Target, a PilZ domain-containing protein from Acidobacteriota: MTMQSPANTRRWPRYPVNLPVSILLCDGPKEKHVSGLGIEISEGGMSLYAGIPLQPGDLTEIEFSQPHHARITAVVRNRTGYWFGLEFISRLLS

Starting antibody Fv, heavy and light variable domains: VH: QVQLVQSGAELKKPGSSVKVSCKASGYTFTDHSMNWVKQAPGQGLEWIGRIDPEDGDTHYNQDFKDKATLTVDKSTNTAYMELSSLRSEDTAVYYCARGLIRYLGDWGQGTLVTVSS VL: DIQMTQSPSTLSASVGDRVTITCKASENISYFLSWYQQKPGKAPKLLIYGASLLETGVPSRFSGSGSGTDFTLTISSLQPDDFATYYCGQKSKGPFTFGQGTKVEVK

Modelled complex:
């Protein structure tokens, strides 16, 4: 019944952002990307707005260039309309 | 519920052709590539190629570009693979599989094509 | 083309055993590794995608790990339903390629 260490119950700090992102949508060797807007980011995930047909459980890649270029693999965990909550497979910040 | 239902087994002579169908249901057909995979008797899996149903764009494994032709019929949610100039080494079970980002999800039941003199 | 090498080719095991199958890619494929199960006369079935993500309906005794070039499929306690052939597959770049398969058979 005892909770584990604080690390087991903590989420990484989340930061408000206004971050243009590119979201991978197609499954072929030529990548198809759709623009979206990241609004919150942490080491473990991101929330964003986009007009994309992804569903919870789907794997995608998010690309952004500011402040530095990053390309991160993520899984969709939540969706409400055009809002998406993503969990990174690898951490963004070490 | 996603389903991919393939056409039945085929017995063909060398030099002929065959067209295998794969009817999709339970998802938006044009949102996902359709992939084809060969499995020769007692062997592993070999990717043949994929087709994007939205625009018919194809990408083939180089080993199959002169063997296989992939098409779709959006009005019936059906993908097709045609194998030409059949030879004995084309004897295999052929699968269709729904593409997702970076993996294959649902698979059809397979179609046995036997090429025999 | 990216070559995928599985080990072992054949594995004899008993119900209850912990089973480990490895897959090596000839170059970095990030997390773009999937695992498939195939029983005789049946189509392959997706188990794991994104190296470690469990497909819906797959029993929790299956798990995947790894990134880059080295990947592992683990069955924590083998069940009778798990005797099958297992394939890894990658869709990072170039043609989709599969490992040669690992047959898990009754000891």
């Amino acid at each position: 019944m005892t909770m584990q260490s604080p690390a087991n119950t903590r989420r990484w700090p989340r930061y408000p952002v206004n971050l243009p992102v590119s979201i991978l949508l197609c499954d072929g060797p030529k990548e198809k990307h759709v623009s979206g807007l990241g609004i919150e980011i942490s080491e473990g995930g991101m929330s964003l707005y986009a007009g994309i047909p992804l569903q919870p459980g789907d794997l995608t890649e998010i690309e952004f260039s500011q402040p530095h270029h990053a390309r991160i693999t993520a899984v969709v965990r939540n969706r409400t309309g055009y809002w998406f909550g993503l969990e990174f497979i690898s951490r963004l910040l070490s | 519920q996603v389903q991919l239902v393939q056409s039945g087994a085929e017995l063909k002579k060398p030099g002929s052709s065959v067209k295998v169908s794969c009817k999709a249901s339970g998802y938006t057909f044009t949102d996902h590539s359709m992939n084809w995979v060969k499995q020769a008797p007692g062997q592993g899996l070999e990717w043949i190629g994929r087709i994007d149903p939205e625009d018919g764009d194809t990408h083939y494994n180089q080993d199959f570009k002169d063997k296989a032709t992939l098409t779709v019929d959006k009005s019936t949610n059906t993908a097709y693979m045609e194998l030409s100039s059949l030879r004995s080494e084309d004897t295999a079970v052929y699968y269709c599989a729904r593409g997702l980002i970076r993996y294959l999800g649902d698979w059809g039941q397979g179609t046995l094509v036997t090429v025999s003199s | 083309d990216i070559q995928m090498t599985q080990s072992p080719s054949t594995l004899s095991a008993s119900v209850g055993d912990r089973v480990t199958i490895t897959c090596k890619a000839s170059e970095n494929i990030s997390y773009f590794l999937s695992w498939y199960q195939q029983k005789p006369g049946k189509a392959p079935k997706l188990l794991i995608y994104g190296a470690s993500l469990l497909e819906t309906g797959v029993p929790s005794r299956f798990s995947g790990s790894g990134s880059g070039t080295d990947f592992t499929l683990t069955i924590s306690s083998l069940q009778p339903d798990d005797f099958a052939t297992y394939y890894c597959g990658q869709k990072s770049k170039g043609p989709f390629t599969f490992g040669q398969g690992t047959k898990v058979e009754v000891k």

The site combines target strands carrying Leu24, Leu59, Glu61 and Val75 with loops carrying Asp27 and Ile89. Antibody residues are marked heavy or light and numbered sequentially along each chain; all others are the target's. Every structure and effect on binding described here comes from computation rather than experiment.

## Design 1

Light serine 30 to glycine is paired with light leucine 53 to isoleucine. The serine has no steady contact, while the leucine, in CDR-L2, rests on Val75 and Ile89. Computed binding goes down. No reliable pose emerges to show why, and the starting design stays.

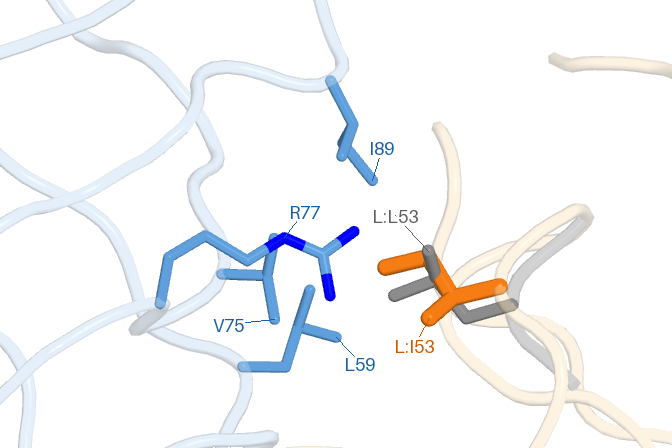
Light leucine 53 to isoleucine near Val75 and Ile89, with the old side chain gray, the new orange and target residues blue. These views use one predicted model apiece and draw its polar contacts as dashes; only those that persist from model to model count as bonds in the text.

## Design 2

The swaps are heavy histidine 59 to phenylalanine, beside Pro29, and heavy tyrosine 103 to valine, against Leu59. Together they are expected to hurt badly. The pose is uncertain, though valine may be too short to cover Leu59.

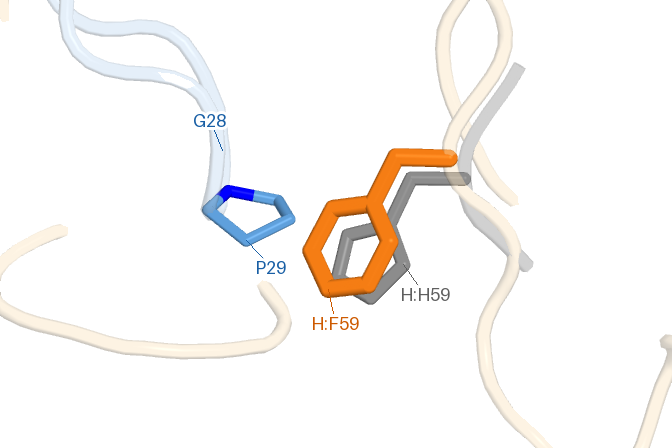
Heavy histidine 59 to phenylalanine, with Gly28 and Pro29.

## Design 3

Heavy aspartate 31 to glycine joins light phenylalanine 32 to tryptophan and light tyrosine 49 to histidine. The aspartate grazes Pro53, the phenylalanine lies against Glu61 and Thr73, and the framework tyrosine hydrogen-bonds to the Gly57 backbone. Computed binding drops sharply. The complex cannot be modelled dependably, but histidine may fall short of Gly57.

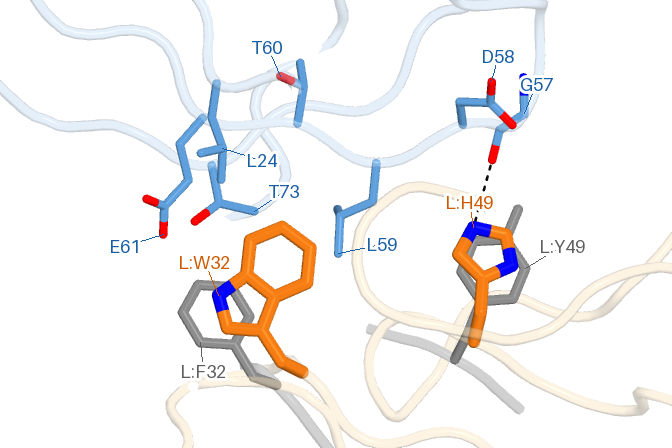
Light phenylalanine 32 to tryptophan and tyrosine 49 to histidine, with Gly57, Glu61 and Thr73.

## Design 4

This design takes heavy tyrosine 103, light tyrosine 49 and light leucine 53 to phenylalanine. They touch Leu59, the Gly57 backbone, and Val75 and Ile89, respectively. Computed binding goes far down, with no trustworthy pose. Losing both tyrosine hydroxyls may contribute.

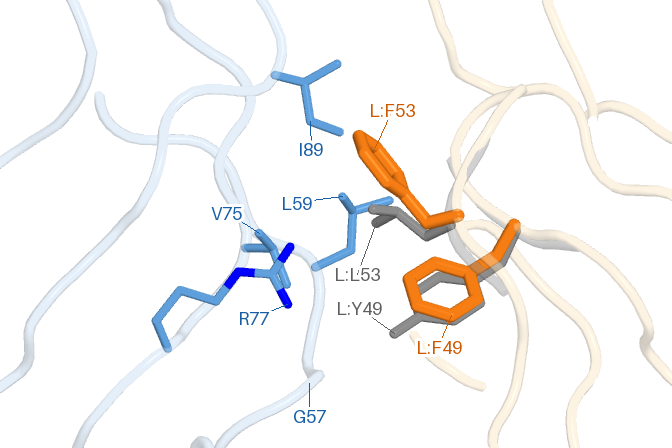
Light leucine 53 and tyrosine 49 to phenylalanine near Gly57, Val75 and Ile89, overlaid on the earlier pose.

## Design 5

Light serine 30 to alanine, at a position without steady contact, accompanies light leucine 53 to isoleucine, over Val75 and Ile89. The pair is expected to hurt greatly, and the pose is again unresolved. Isoleucine, shared with design 1, branches nearer the backbone and may fit poorly, but it is never tested alone.

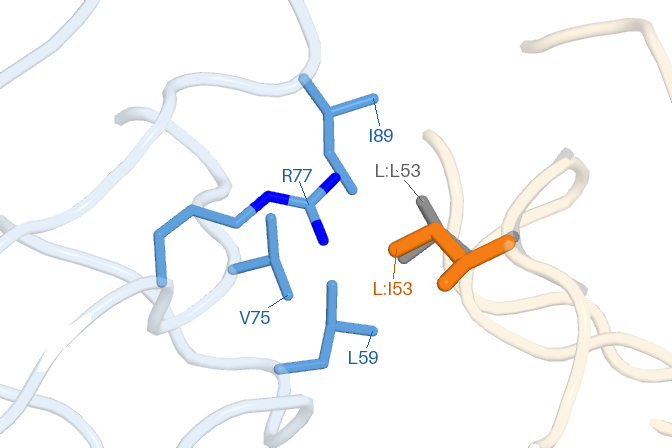
Light leucine 53 to isoleucine, with Val75 and Ile89.

## Design 6

Heavy arginine 50 to glycine removes a side chain lying on Gly28, and heavy tyrosine 103 to proline replaces one on Leu59. Computed binding falls, so the starting design remains the best design so far. No firm pose results; proline might distort CDR-H3.

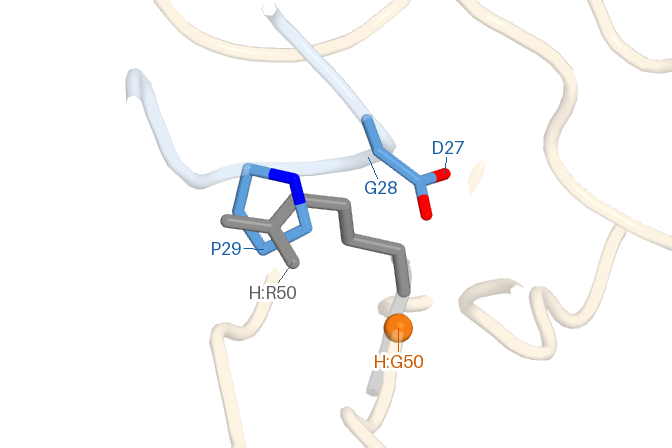
Heavy arginine 50 to glycine, with Asp27, Gly28 and Pro29.

## Design 7

Heavy leucine 100 to glutamine alters a CDR-H3 residue that brushes Asp27, while light phenylalanine 32 to threonine removes the ring on Glu61 and Thr73. Computed binding goes up, making this the best design so far. The glutamine hydrogen-bonds to Asp58, and the threonine only skims Glu61. An amide plausibly suits this acidic patch better than leucine does, though the swaps are not separated.

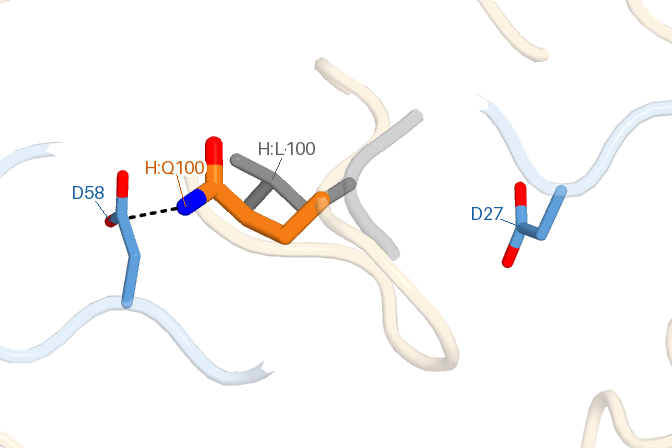
Heavy leucine 100 to glutamine, with Asp27 and Asp58.

## Design 8

Heavy isoleucine 101 to histidine comes with light serine 52 to isoleucine and light serine 92 to tyrosine. The original isoleucine sits on Leu24, Leu25 and Thr60; light Ser52 has no lasting contact, and light Ser92 grazes Glu31. The set is expected to hurt considerably.

The histidine hydrogen-bonds to Glu61 and the Cys26 backbone, light Ile52 reaches Ile89, and the tyrosine finds no steady partner. Hydrogen bonds to Asp27 and a salt bridge to Lys32 disappear. Burying a polar ring among leucines may cost more than its bonds repay.

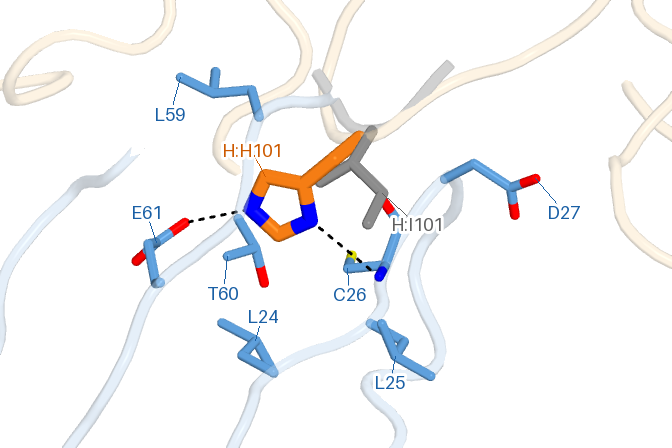
Heavy isoleucine 101 to histidine, with Leu24, Cys26, Leu59 and Glu61.

## Design 9

Light tyrosine 31 to glycine is combined with light glycine 50 to asparagine. The tyrosine covers Thr73, Ile89 and Ser90, and the glycine lies just within reach of Leu59 and Ile89. Computed binding goes down steeply. Without a credible pose, lost packing and crowding by asparagine both remain possible causes.

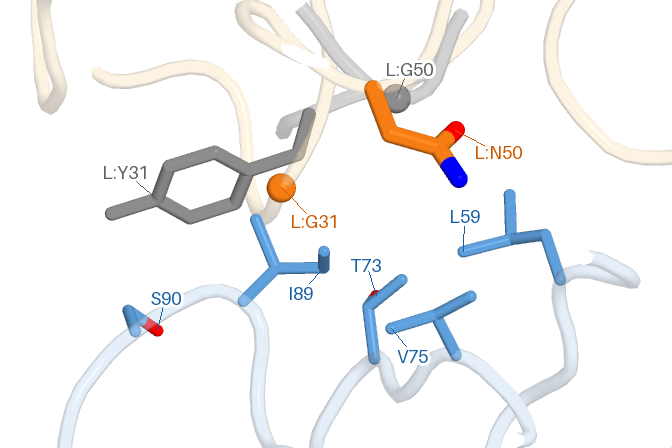
Light tyrosine 31 to glycine and glycine 50 to asparagine, with Leu59, Thr73 and Ile89.

## Design 10

The swaps are heavy aspartate 55 to glutamate and heavy arginine 102 to glutamine. The aspartate pairs with Lys32. The arginine contacts Asp27 and forms salt bridges with Glu31 and Glu61, close to the like-charged Arg71. Computed binding falls markedly. The glutamate loses its partner and the glutamine merely rests on Leu59, so the salt bridges probably go uncompensated.

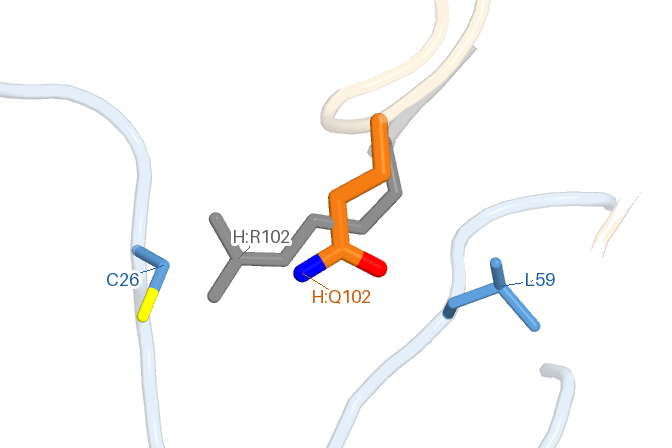
Heavy arginine 102 to glutamine near Cys26 and Leu59, with the old antibody overlaid on the new pose.

## Design 11

Heavy aspartate 55 to glutamate returns, with heavy glutamine 100 to arginine and light tyrosine 31 to asparagine. The old residues contact Lys32, Asp58 and the patch around Ile89, respectively. Computed binding is essentially unchanged, and design 7 is kept. The arginine forms a salt bridge with Asp58 and the asparagine hydrogen-bonds to Ser90, perhaps offsetting the lost Lys32 bridge and ring packing.

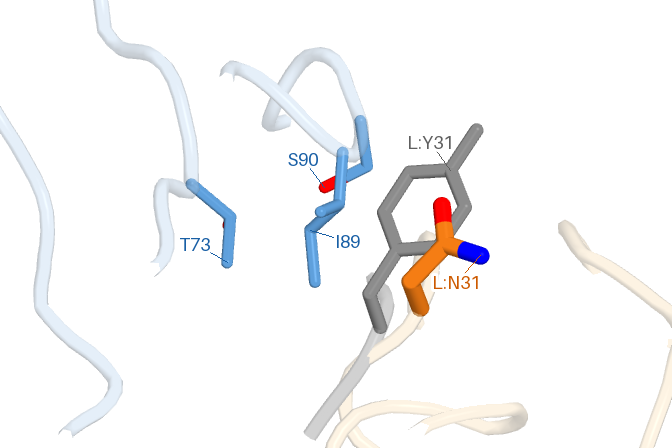
Light tyrosine 31 to asparagine, with Thr73, Ile89 and Ser90.

## Design 12

Heavy aspartate 55 to tyrosine, heavy tyrosine 103 to methionine and light leucine 53 to tyrosine alter the partners of Lys32, Leu59, and Val75 and Ile89, respectively. They are expected to hurt substantially. The pose is too uncertain to reveal a cause.

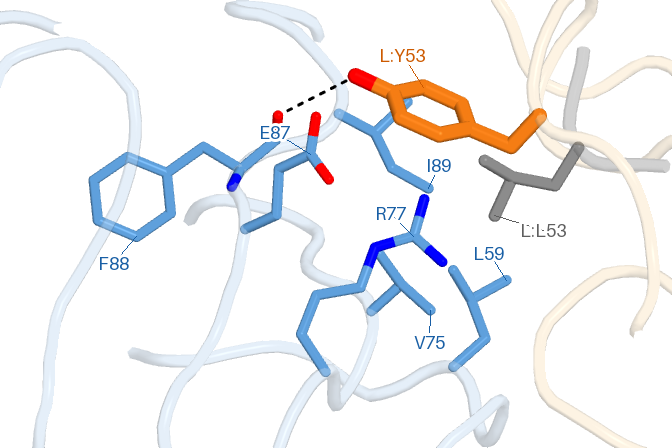
Light leucine 53 to tyrosine, with Val75, Glu87 and Ile89.

## Design 13

Heavy isoleucine 101 to valine shortens the residue on Leu24, Leu25 and Thr60. Light lysine 91 to arginine changes a hydrogen-bond donor to the Asp27 backbone. Computed binding goes down. The arginine forms a salt bridge with Asp27, while the valine touches Leu24, Leu25, Cys26 and Leu59 but loses Thr60. It may fill this surface less well.

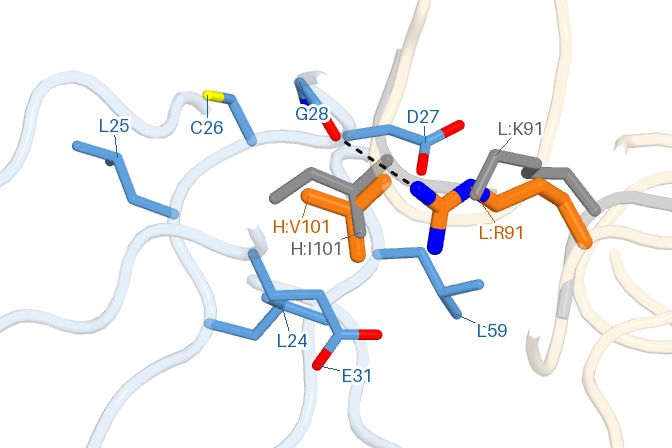
Heavy isoleucine 101 to valine and light lysine 91 to arginine, with Leu24, Asp27 and Leu59.

## Design 14

Heavy aspartate 52 to arginine, at the edge of Cys26, accompanies heavy arginine 102 to tyrosine, which replaces the partner of Asp27, Glu31 and Glu61. Computed binding holds about level, leaving design 7 in place. Heavy Arg52 hydrogen-bonds to the Asp27 and Lys30 backbones. The tyrosine lies on Leu24, Asp27 and Leu59 and hydrogen-bonds to Glu61. These contacts may balance the lost salt bridges.

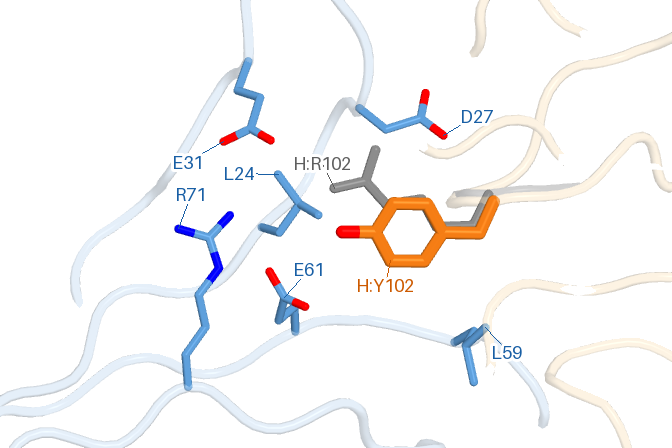
Heavy arginine 102 to tyrosine, with Leu24, Asp27, Leu59 and Glu61.

## Design 15

Heavy arginine 102 to threonine changes the residue bridging Glu31 and Glu61, and light tyrosine 49 to glycine removes the ring on Gly57 and Leu59. The combination is expected to hurt severely. No convincing pose forms, possibly because two contact regions are stripped at once.

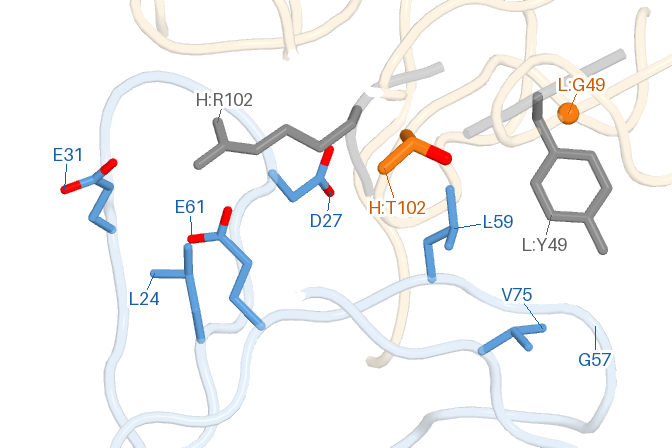
Heavy arginine 102 to threonine and light tyrosine 49 to glycine, with Glu31, Gly57 and Glu61.

## Design 16

Heavy arginine 102 to glycine is joined by light threonine 32 to phenylalanine and light lysine 91 to arginine. The old arginine bridges Glu31 and Glu61, the threonine skims Glu61, and the lysine bonds to the Asp27 backbone. Computed binding rises, and this becomes the best design so far.

The pose shifts. The restored phenylalanine covers Cys26, Leu59 and Thr60, light Arg91 keeps the backbone bond, and heavy Asp31 and heavy His32 meet Gln55. Glycine may free room for the ring to settle, outweighing the lost salt bridges, although no swap can be credited alone.

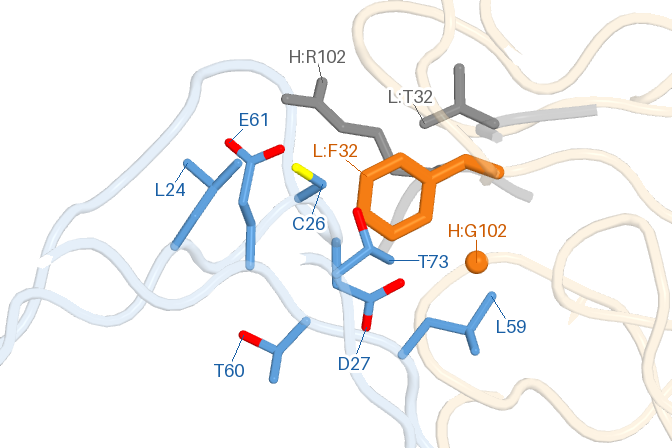
Heavy arginine 102 to glycine and light threonine 32 to phenylalanine, with Cys26, Leu59 and Thr60.

## Design 17

Light leucine 53 to arginine, over Val75 and Ile89, is paired with light serine 92 to tyrosine, which replaces a glancing contact with Cys26. The swaps are expected to help, and both are kept.

The arginine stays against Ile89, forms a salt bridge with Glu87 and hydrogen-bonds to the Phe88 backbone, despite nearby Arg77. The tyrosine lies on Leu24 and Cys26 and hydrogen-bonds to Glu61. It found no partner in design 8, so its value probably depends on the shifted pose or the space vacated by heavy Arg102.

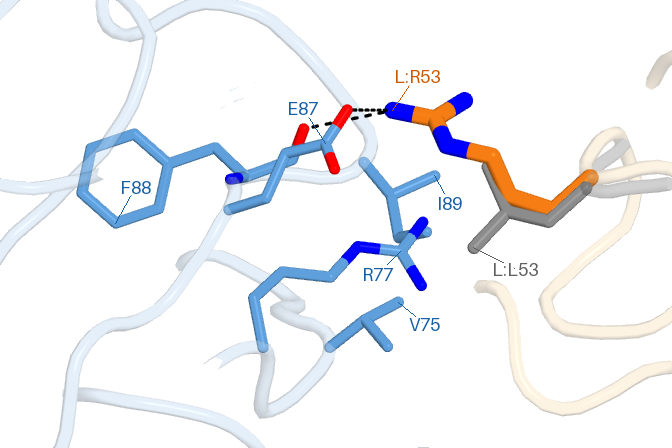
Light leucine 53 to arginine, with Arg77, Glu87, Phe88 and Ile89.

## What the predictions favor

Design 17 is the best overall, with a confidently modelled interface and computed binding far above that of the starting design.

Final sequence: VH: QVQLVQSGAELKKPGSSVKVSCKASGYTFTDHSMNWVKQAPGQGLEWIGRIDPEDGDTHYNQDFKDKATLTVDKSTNTAYMELSSLRSEDTAVYYCARGQIGYLGDWGQGTLVTVSS VL: DIQMTQSPSTLSASVGDRVTITCKASENISYFLSWYQQKPGKAPKLLIYGASRLETGVPSRFSGSGSGTDFTLTISSLQPDDFATYYCGQRYKGPFTFGQGTKVEVK

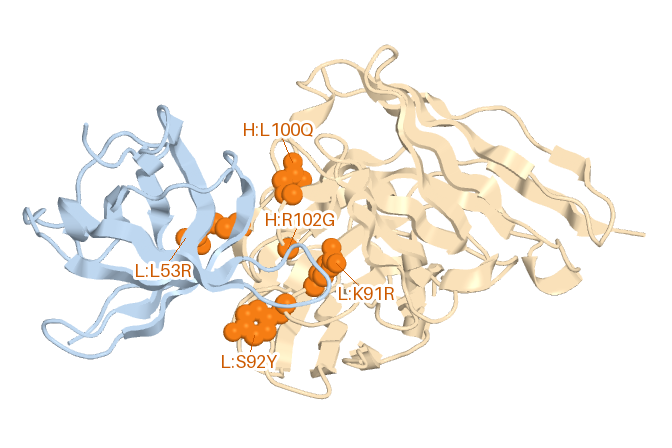
The final complex, with the target pale blue, the antibody pale orange and changed side chains as orange spheres.

The predictions favor a nonpolar center with polar contacts around it. Heavy Ile101 packs near Cys26 and makes a backbone hydrogen bond with Leu59, while light Phe32, light Tyr92 and heavy Tyr103 spread aromatic rings across Leu24, Cys26 and Leu59. Glycine at heavy 102 appears to suit this arrangement.

Around the center, heavy Gln100 lies by Gly57 and heavy Arg50 bonds to the Asp27 backbone. Light Ser30 and light Tyr92 offer hydroxyls to Glu61, light Tyr49 bonds to Arg77, and light Tyr31 covers Thr73 and Ile89. At light 53, a long, positive side chain can both pack on Ile89 and reach Glu87.

Replacing heavy Ile101, heavy Tyr103 or light Tyr49, or placing isoleucine or an aromatic residue at light 53, always accompanies weaker computed binding. These are the swaps to avoid, with the caution that each is tested only alongside others.